Scientist: The target is a DUF4145 domain-containing protein from Actinomycetes.

Target sequence: MMLRGRHVEQDGPMVLRGVRETSYYYPPYDYDCPSAPQLHARLSVTEDLIVAWNFGEIAPEVLLEELHTACELVLEELVNKRAKKLSFAQLIAAAAEAGLFHGAHDSEPSTTELLEDLKDLRKNVRHRAAEGARPWLEKRWEHVSVCLERLVRHVNEQNSQSPVTPR

Starting minibinder: ELLTEKEAMRQFFSNMLEFKRAVRELRQMVRNGTGSDEEVLELFDKLKNEFIAKIREIERRYEDFDESDWDIAYEYIRELKEKLLEVMQ

Modelled complex:
Amino acid sequence: MMLRGRHVEQDGPMVLRGVRETSYYYPPYDYDCPSAPQLHARLSVTEDLIVAWNFGEIAPEVLLEELHTACELVLEELVNKRAKKLSFAQLIAAAAEAGLFHGAHDSEPSTTELLEDLKDLRKNVRHRAAEGARPWLEKRWEHVSVCLERLVRHVNEQNSQSPVTPR
Amino acid sequence: ELLTEKEAMRQFFSNMLEFKRAVRELRQMVRNGTGSDEEVLELFDKLKNEFIAKIREIERRYEDFDESDWDIAYEYIRELKEKLLEVMQ
Repeated sequence: MMLRGRHVEQDGPMVLRGVRETSYYYPPYDYDCPSAPQLHARLSVTEDLIVAWNFGEIAPEVLLEELHTACELVLEELVNKRAKKLSFAQLIAAAAEAGLFHGAHDSEPSTTELLEDLKDLRKNVRHRAAEGARPWLEKRWEHVSVCLERLVRHVNEQNSQSPVTPR
Repeated sequence: ELLTEKEAMRQFFSNMLEFKRAVRELRQMVRNGTGSDEEVLELFDKLKNEFIAKIREIERRYEDFDESDWDIAYEYIRELKEKLLEVMQ
């Protein structure tokens, strides 16, 4: 009946284990980020828009912009040690250099390639060259969603080394 | 009154997101030390029963809803409970 067609990373979020062969309609990854409340609030919007995308309720440029914003905010939290503004390209490079893209997987595309594509496509949308957004998102929205969840786990791990919430 | 397959899937996803967000709030209560383990688990059971009730409404309105869809719902309940238990211990 539902939740079919997921064909990306098999070591992804635990919430997907035991789900029967899924359709492209099943995306809700756990973006719980208690250590960064503003980011946490933004990621709830990200979850809503991923569902809306999968049900054909929003345009591809809307999801593309949201995914770019979410990734940018998560990378900023991970790598920007000062309040100095970094471009998305600089954030990608800094995260890669810090080893934050080491996965246990030989995924295609690599995380760097995925995020660079996202960057380039968002730039194209801003220049009214949005025709590539839909086919790319149809192919990659789930890769970005998994990437985002992995990066959020890094944010939480990084911040757990400073007292944020007592246990 | 009756739901198409797409409408049933959409409501199922919405109900899953609502449940997930409610459990996130419960996980935050645990992190903040608010409430005993017993109280937290009682609250989880209430959220679970609300989710199940919403899935029953989809089942009533979507004629092709079957046991495989319930399997997905119960697996999701299990996954969210595991995430709650991790924070409690």

Colleague: Every structure and outcome here is a computed prediction, with no laboratory measurement behind it.

Scientist: The first mutant is K6→I/R31→Q, in the binder's first helix. K6 rests against target F55 and hydrogen-bonds to its backbone, while R31 forms a salt bridge with target D32 and touches P34.

Colleague: It ranks worse than the start, which remains the working design. The binder shifts, I6 only grazes F55, and Q31 loses its partners. Giving up either polar link could be responsible.

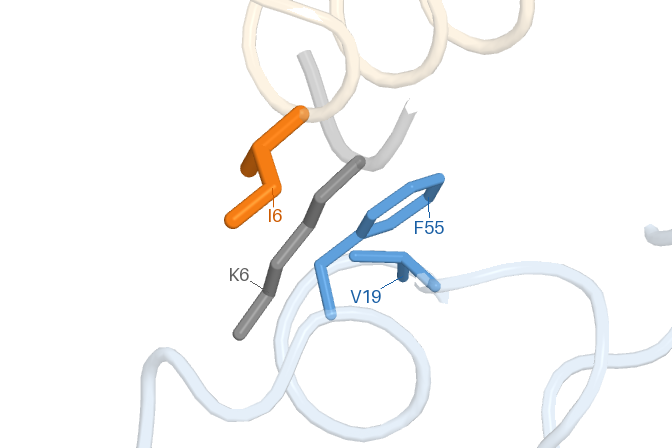
K6→I near target V19 and F55, with the old side chain gray, the new one orange and target residues blue. Dashes in these pictures mark polar contacts in a single prediction; some don't hold up in repeat predictions, and the text doesn't count them.

Scientist: What about F12→H/K20→E/F65→Y? K20, in the first helix, pairs with target E47 and bonds to the Y29 backbone. F12 and the binder's loop residue F65 have no stable partners.

Colleague: The calculation strongly disfavors it and cannot place the binder reliably. Glutamate would face E47 with a like charge, a plausible cause, though the other changes may contribute.

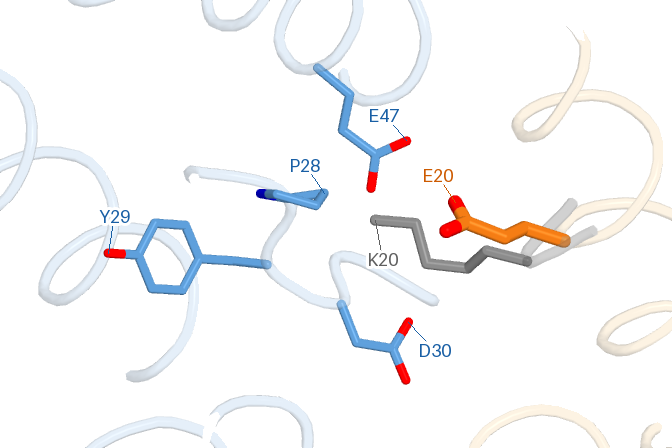
K20→E, overlaid on the earlier pose, with target Y29, D30 and E47.

Scientist: And R10→P/E79→P? R10, in the first helix, lies against target V51 and F55 and pairs with E57. E79, in the third helix, holds no lasting contact.

Colleague: This mutant underperforms in silico. P10 keeps only F55, and binder K6 and M9 slip off that ring. The salt bridge is gone, and prolines probably disturb both helices.

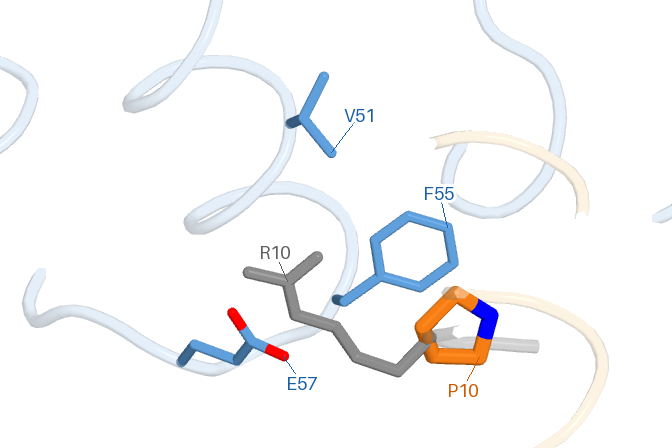
R10→P beside target V51, F55 and E57.

Scientist: R10→S/F65→S replaces the same arginine and the loop phenylalanine.

Colleague: That is expected to reduce affinity sharply, and no dependable placement emerges. Serine is probably too short to cover F55 and reach E57, although losing F65 might also unsettle the binder's fold.

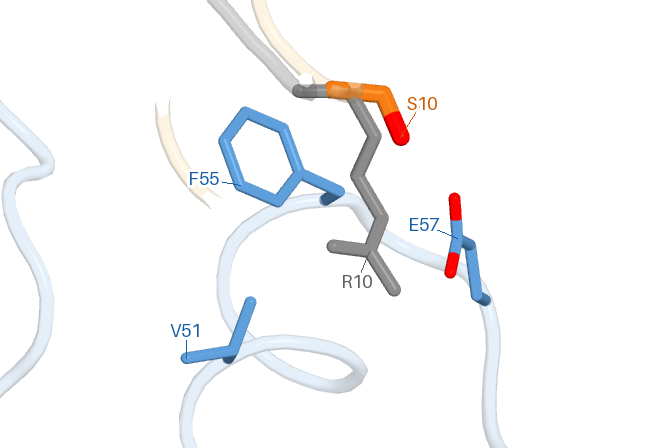
R10→S with target V51, F55 and E57.

Scientist: How does K6→Y/K20→D/F65→W fare? It replaces the lysines contacting target F55 and E47, plus that loop residue.

Colleague: Far worse in the ranking, with the binding geometry uncertain. Aspartate may be repelled by E47, and it cannot donate lysine's hydrogen bond to the Y29 backbone. None of the changes is isolated, however.

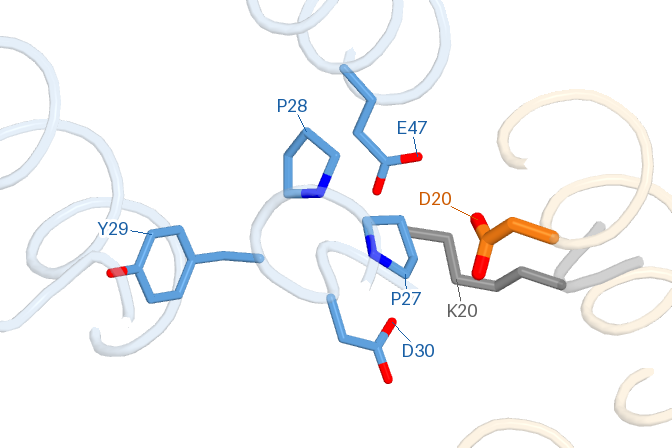
K20→D near target Y29, D30 and E47.

Scientist: Next is F13→S/Q28→N/N32→E, all in the first helix. F13 sits among target Y25, Y26, V51 and F55. Q28 brushes P34, and N32 has no regular partner.

Colleague: The calculation favors it, so it becomes the working design. S13 hydrogen-bonds to the target's Y25 backbone and still touches F55, while N28 and E32 add little contact. As the binder resettles, its M9, M16 and L17 gain target Y24, P27 and E47, respectively. A small polar residue may let the helix nestle against the target's loop.

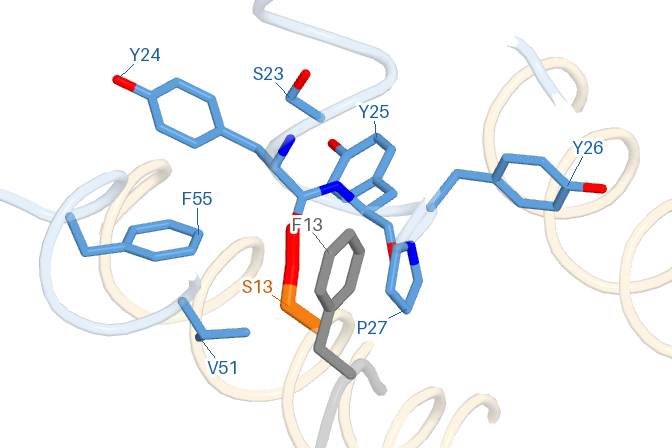
F13→S among target Y25, Y26, V51 and F55.

Scientist: On that background, what about K6→H/L17→M? K6 still holds target F55, and L17, midway along the first helix, leans on E47.

Colleague: It is expected to enhance affinity, and both changes carry forward. H6 stays against F55 without the backbone bond, and M17 stays against E47. The contacts don't explain the gain.

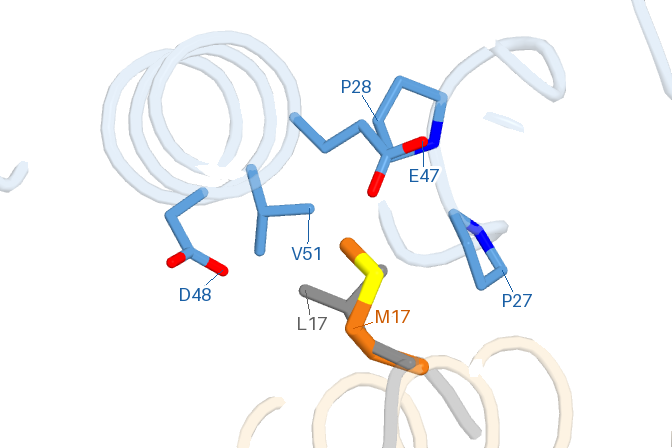
L17→M near target P27, E47 and V51.

Scientist: Then R10→Q/F12→Q. R10 contacts target F55 and E57, and nearby F12 now rests on target Y25.

Colleague: The mutant underperforms badly in silico. Both glutamines keep those neighbors, but the E57 salt bridge becomes a hydrogen bond. Losing the charge, the aromatic ring or both may account for the drop.

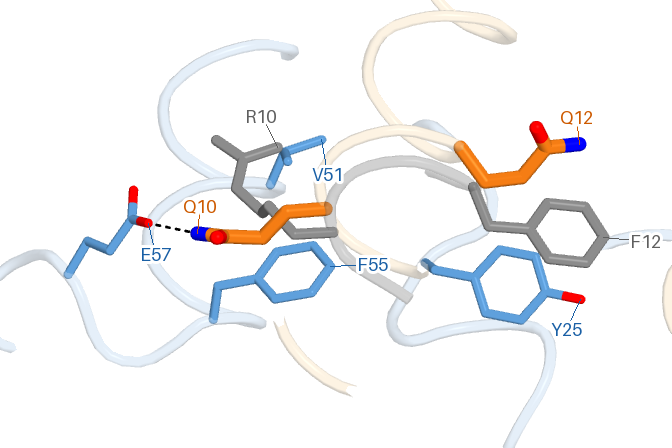
R10→Q/F12→Q with target Y25, F55 and E57.

Scientist: What happens with R24→F/D69→W? R24, in the first helix, pairs with target D30 and E47 and touches D32 and H40. D69, in the third, skims target Y25.

Colleague: It ranks better and is the new working design. F24 lies across D30, Y31, D32 and H40, while W69 finds no lasting partner. In the adjusted pose, binder R21 bonds to target Y31 and M17 reaches V51. The ring's broad packing seems to outweigh the lost salt bridges, though an effect of W69 can't be excluded.

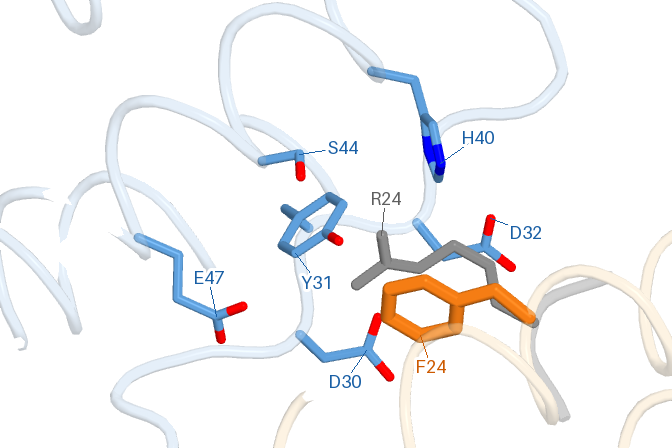
R24→F beside target D30, Y31, D32 and H40.

Scientist: Consider S13→R/S68→H/E79→K. S13 bonds to the target's Y25 backbone. In the third helix, S68 has no partner and E79 now bonds to target Y26.

Colleague: That is heavily disfavored by the calculation. R13 bonds to the target's S23 backbone instead, H68 grazes V15, and K79 moves to P28. Binder M16 and M17 lose target P27, so the bulky arginine may be pushing the helix out of register.

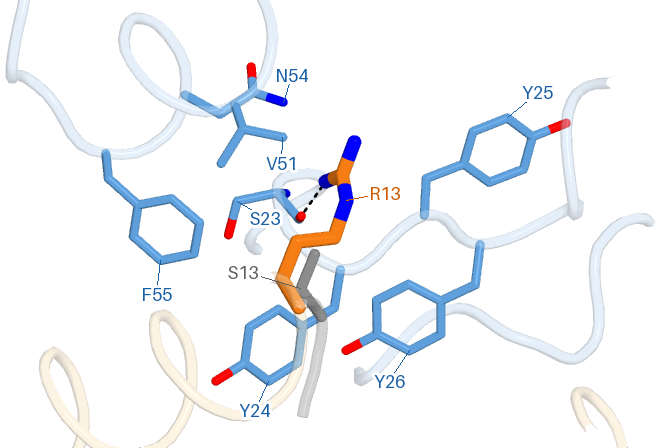
R13 from S13→R, among target S23, Y24, Y26, V51 and F55.

Scientist: And R27→Q/E75→K/E79→S? R27, in the first helix, pairs with target D30 and D32. E79 holds target Y26, and its helix neighbor E75 is unengaged.

Colleague: Affinity is expected to fall. Q27 and S79 lose their partners, and K75 makes only glancing contacts. Binder K20 turns toward the two aspartates and gives up the Y29 backbone, apparently an inadequate substitute for R27.

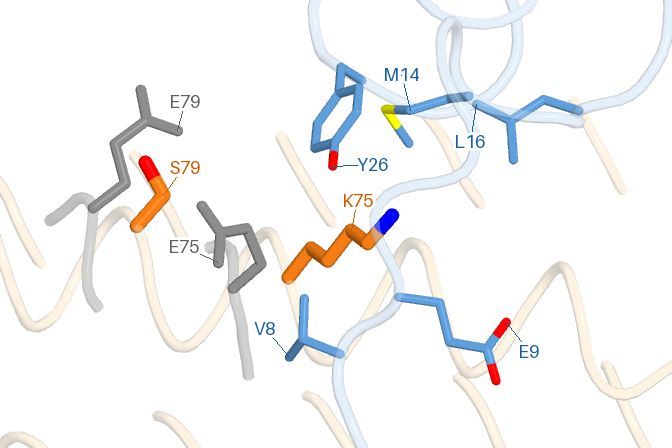
E75→K/E79→S near target V8, E9, M14 and Y26.

Scientist: What of S13→V/F24→Q/W69→L? S13 contacts target Y25 and F55, F24 covers the patch around Y31 and H40, and W69 has no fixed contact.

Colleague: It ranks below the working design. V13 touches Y25, V51 and F55 but lacks the hydroxyl for the backbone bond. Q24 keeps only D32, and L69 brushes target V19. The lost bond and the lost ring are both plausible causes.

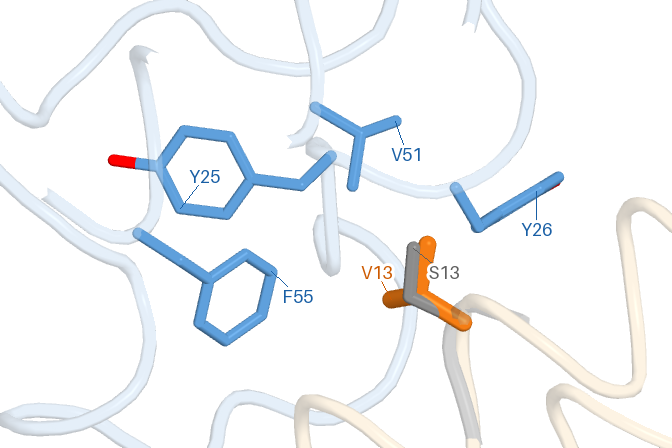
S13→V with target Y25, V51 and F55.

Scientist: How about K20→F/R31→M? K20 now touches target P27 and Y31 as well as Y29 and E47. R31 still meets D32 and P34.

Colleague: It underperforms severely in silico, leaving no trustworthy pose. Both changes remove positive charges facing acidic target residues, which likely matters.

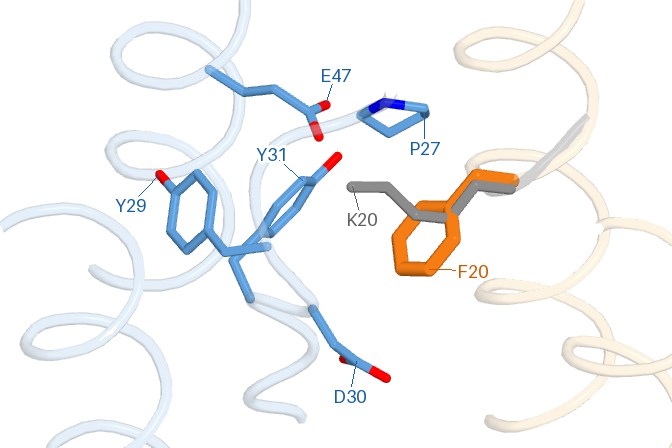
K20→F, overlaid on the earlier pose, with target P27, Y29, Y31 and E47.

Scientist: Next, R10→Y/M17→L. R10 holds target F55 and E57, while M17 lies against P27, E47 and V51.

Colleague: The ranking is much worse. L17 keeps those neighbors, and Y10 touches V51, A52, F55 and E57, but without a salt bridge. The binder shifts, and its F24 loses target Y31 and H40. Extra contacts at one end apparently don't repay these losses.

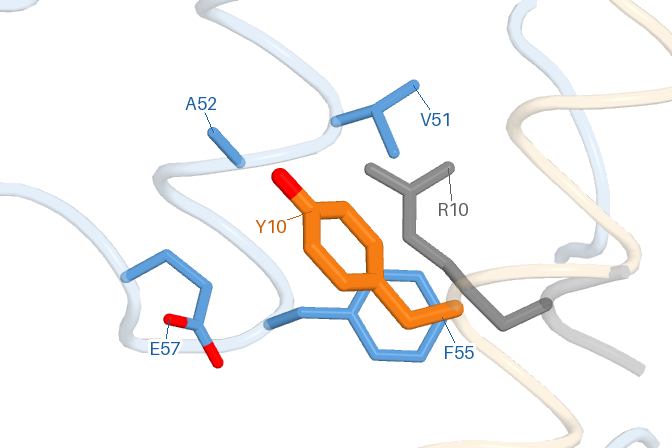
R10→Y beside target V51, A52, F55 and E57.

Scientist: What about E5→Q/I72→V/Y76→H? E5, early in the first helix, is unengaged. In the third, I72 touches target Y25, and Y76 touches Y26 and P27.

Colleague: The calculation disfavors it. Q5 bonds to the target's M14 backbone, V72 moves to V19 and T22, and H76 retains only Y26. Binder M9, F12 and S13 lose packing against target Y24 or Y25, suggesting that the larger third-helix residues help seat this loop.

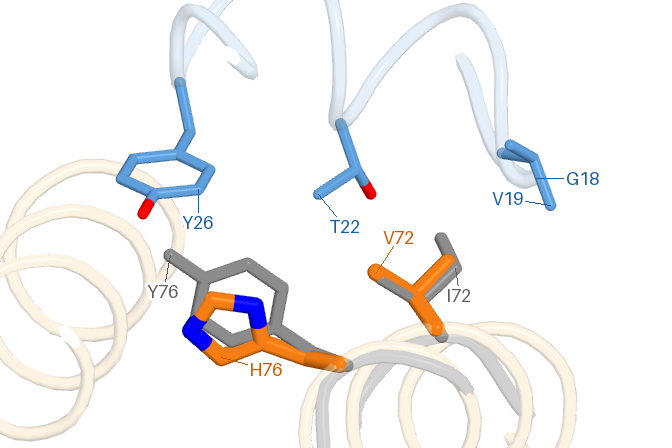
I72→V/Y76→H, with the old binder overlaid on the new pose, near target V19, T22 and Y26.

Scientist: And M9→K/F24→V? M9, in the first helix, lies against target Y24 and F55, and F24 spans D30, Y31, D32 and H40.

Colleague: Reduced affinity is expected. K9 keeps its neighbors and adds Y25, but V24 reaches only D32, and binder S13 loses its backbone bond. Valine, like glutamine, probably covers too little of the patch.

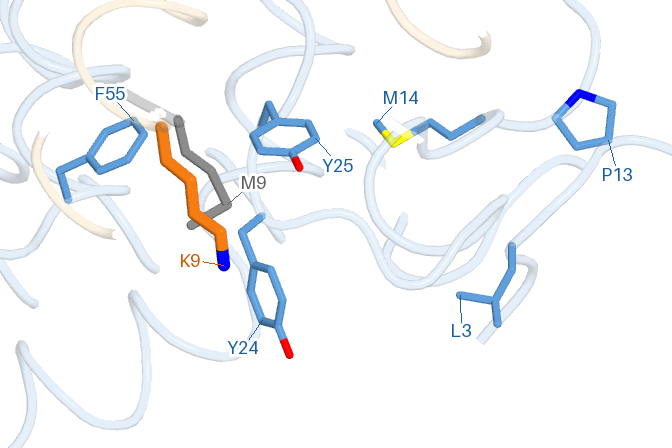
M9→K with target Y24, Y25 and F55.

Scientist: Then M17→S/I72→A/K83→F. M17 touches target P27, E47 and V51, I72 touches Y25, and K83, in the third helix, pairs with D30.

Colleague: It ranks far worse, and its placement is unreliable. Shrinking two hydrophobic side chains while removing a salt bridge probably strips away too much support.

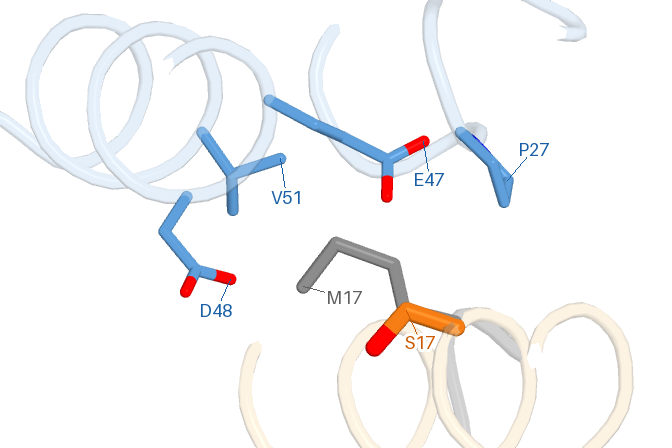
M17→S, overlaid on the earlier pose, with target P27, E47 and V51.

Scientist: Which design is best overall?

Colleague: The working design, carrying K6→H/F13→S/L17→M/R24→F/Q28→N/N32→E/D69→W. It ranks far better than the start, with a confidently predicted interface.

Final sequence: ELLTEHEAMRQFSSNMMEFKRAVFELRNMVREGTGSDEEVLELFDKLKNEFIAKIREIERRYEDFDESWWDIAYEYIRELKEKLLEVMQ

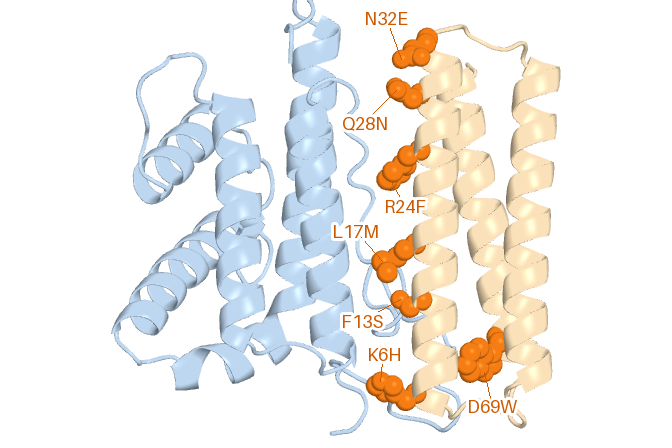
The final complex, with the target pale blue, the binder pale orange and the changed side chains as orange spheres.

Scientist: So what does this target want from a binder?

Colleague: The predictions favor a first helix that matches the target's acids with positive side chains: binder R10 to E57, K20 and R21 to E47, R21 also to D48, and R27 and R31 to the D30 and D32 area. Third-helix K83 adds another link to D30.

They also favor packing between those charges. Binder H6 and M9 meet target F55, M17 meets P27 and V51, and aromatic F24 covers Y31 and H40. Binder F12, M16, I72 and Y76 enclose the target loop from Y25 to P27, where small, polar S13 bonds to the backbone and E79 to Y26.

They argue against replacing binder R10 or K20, using arginine or valine at 13, shrinking 24, 72 or 76, and putting proline in the helices. Every mutant combines changes, so these single-position preferences remain inferences.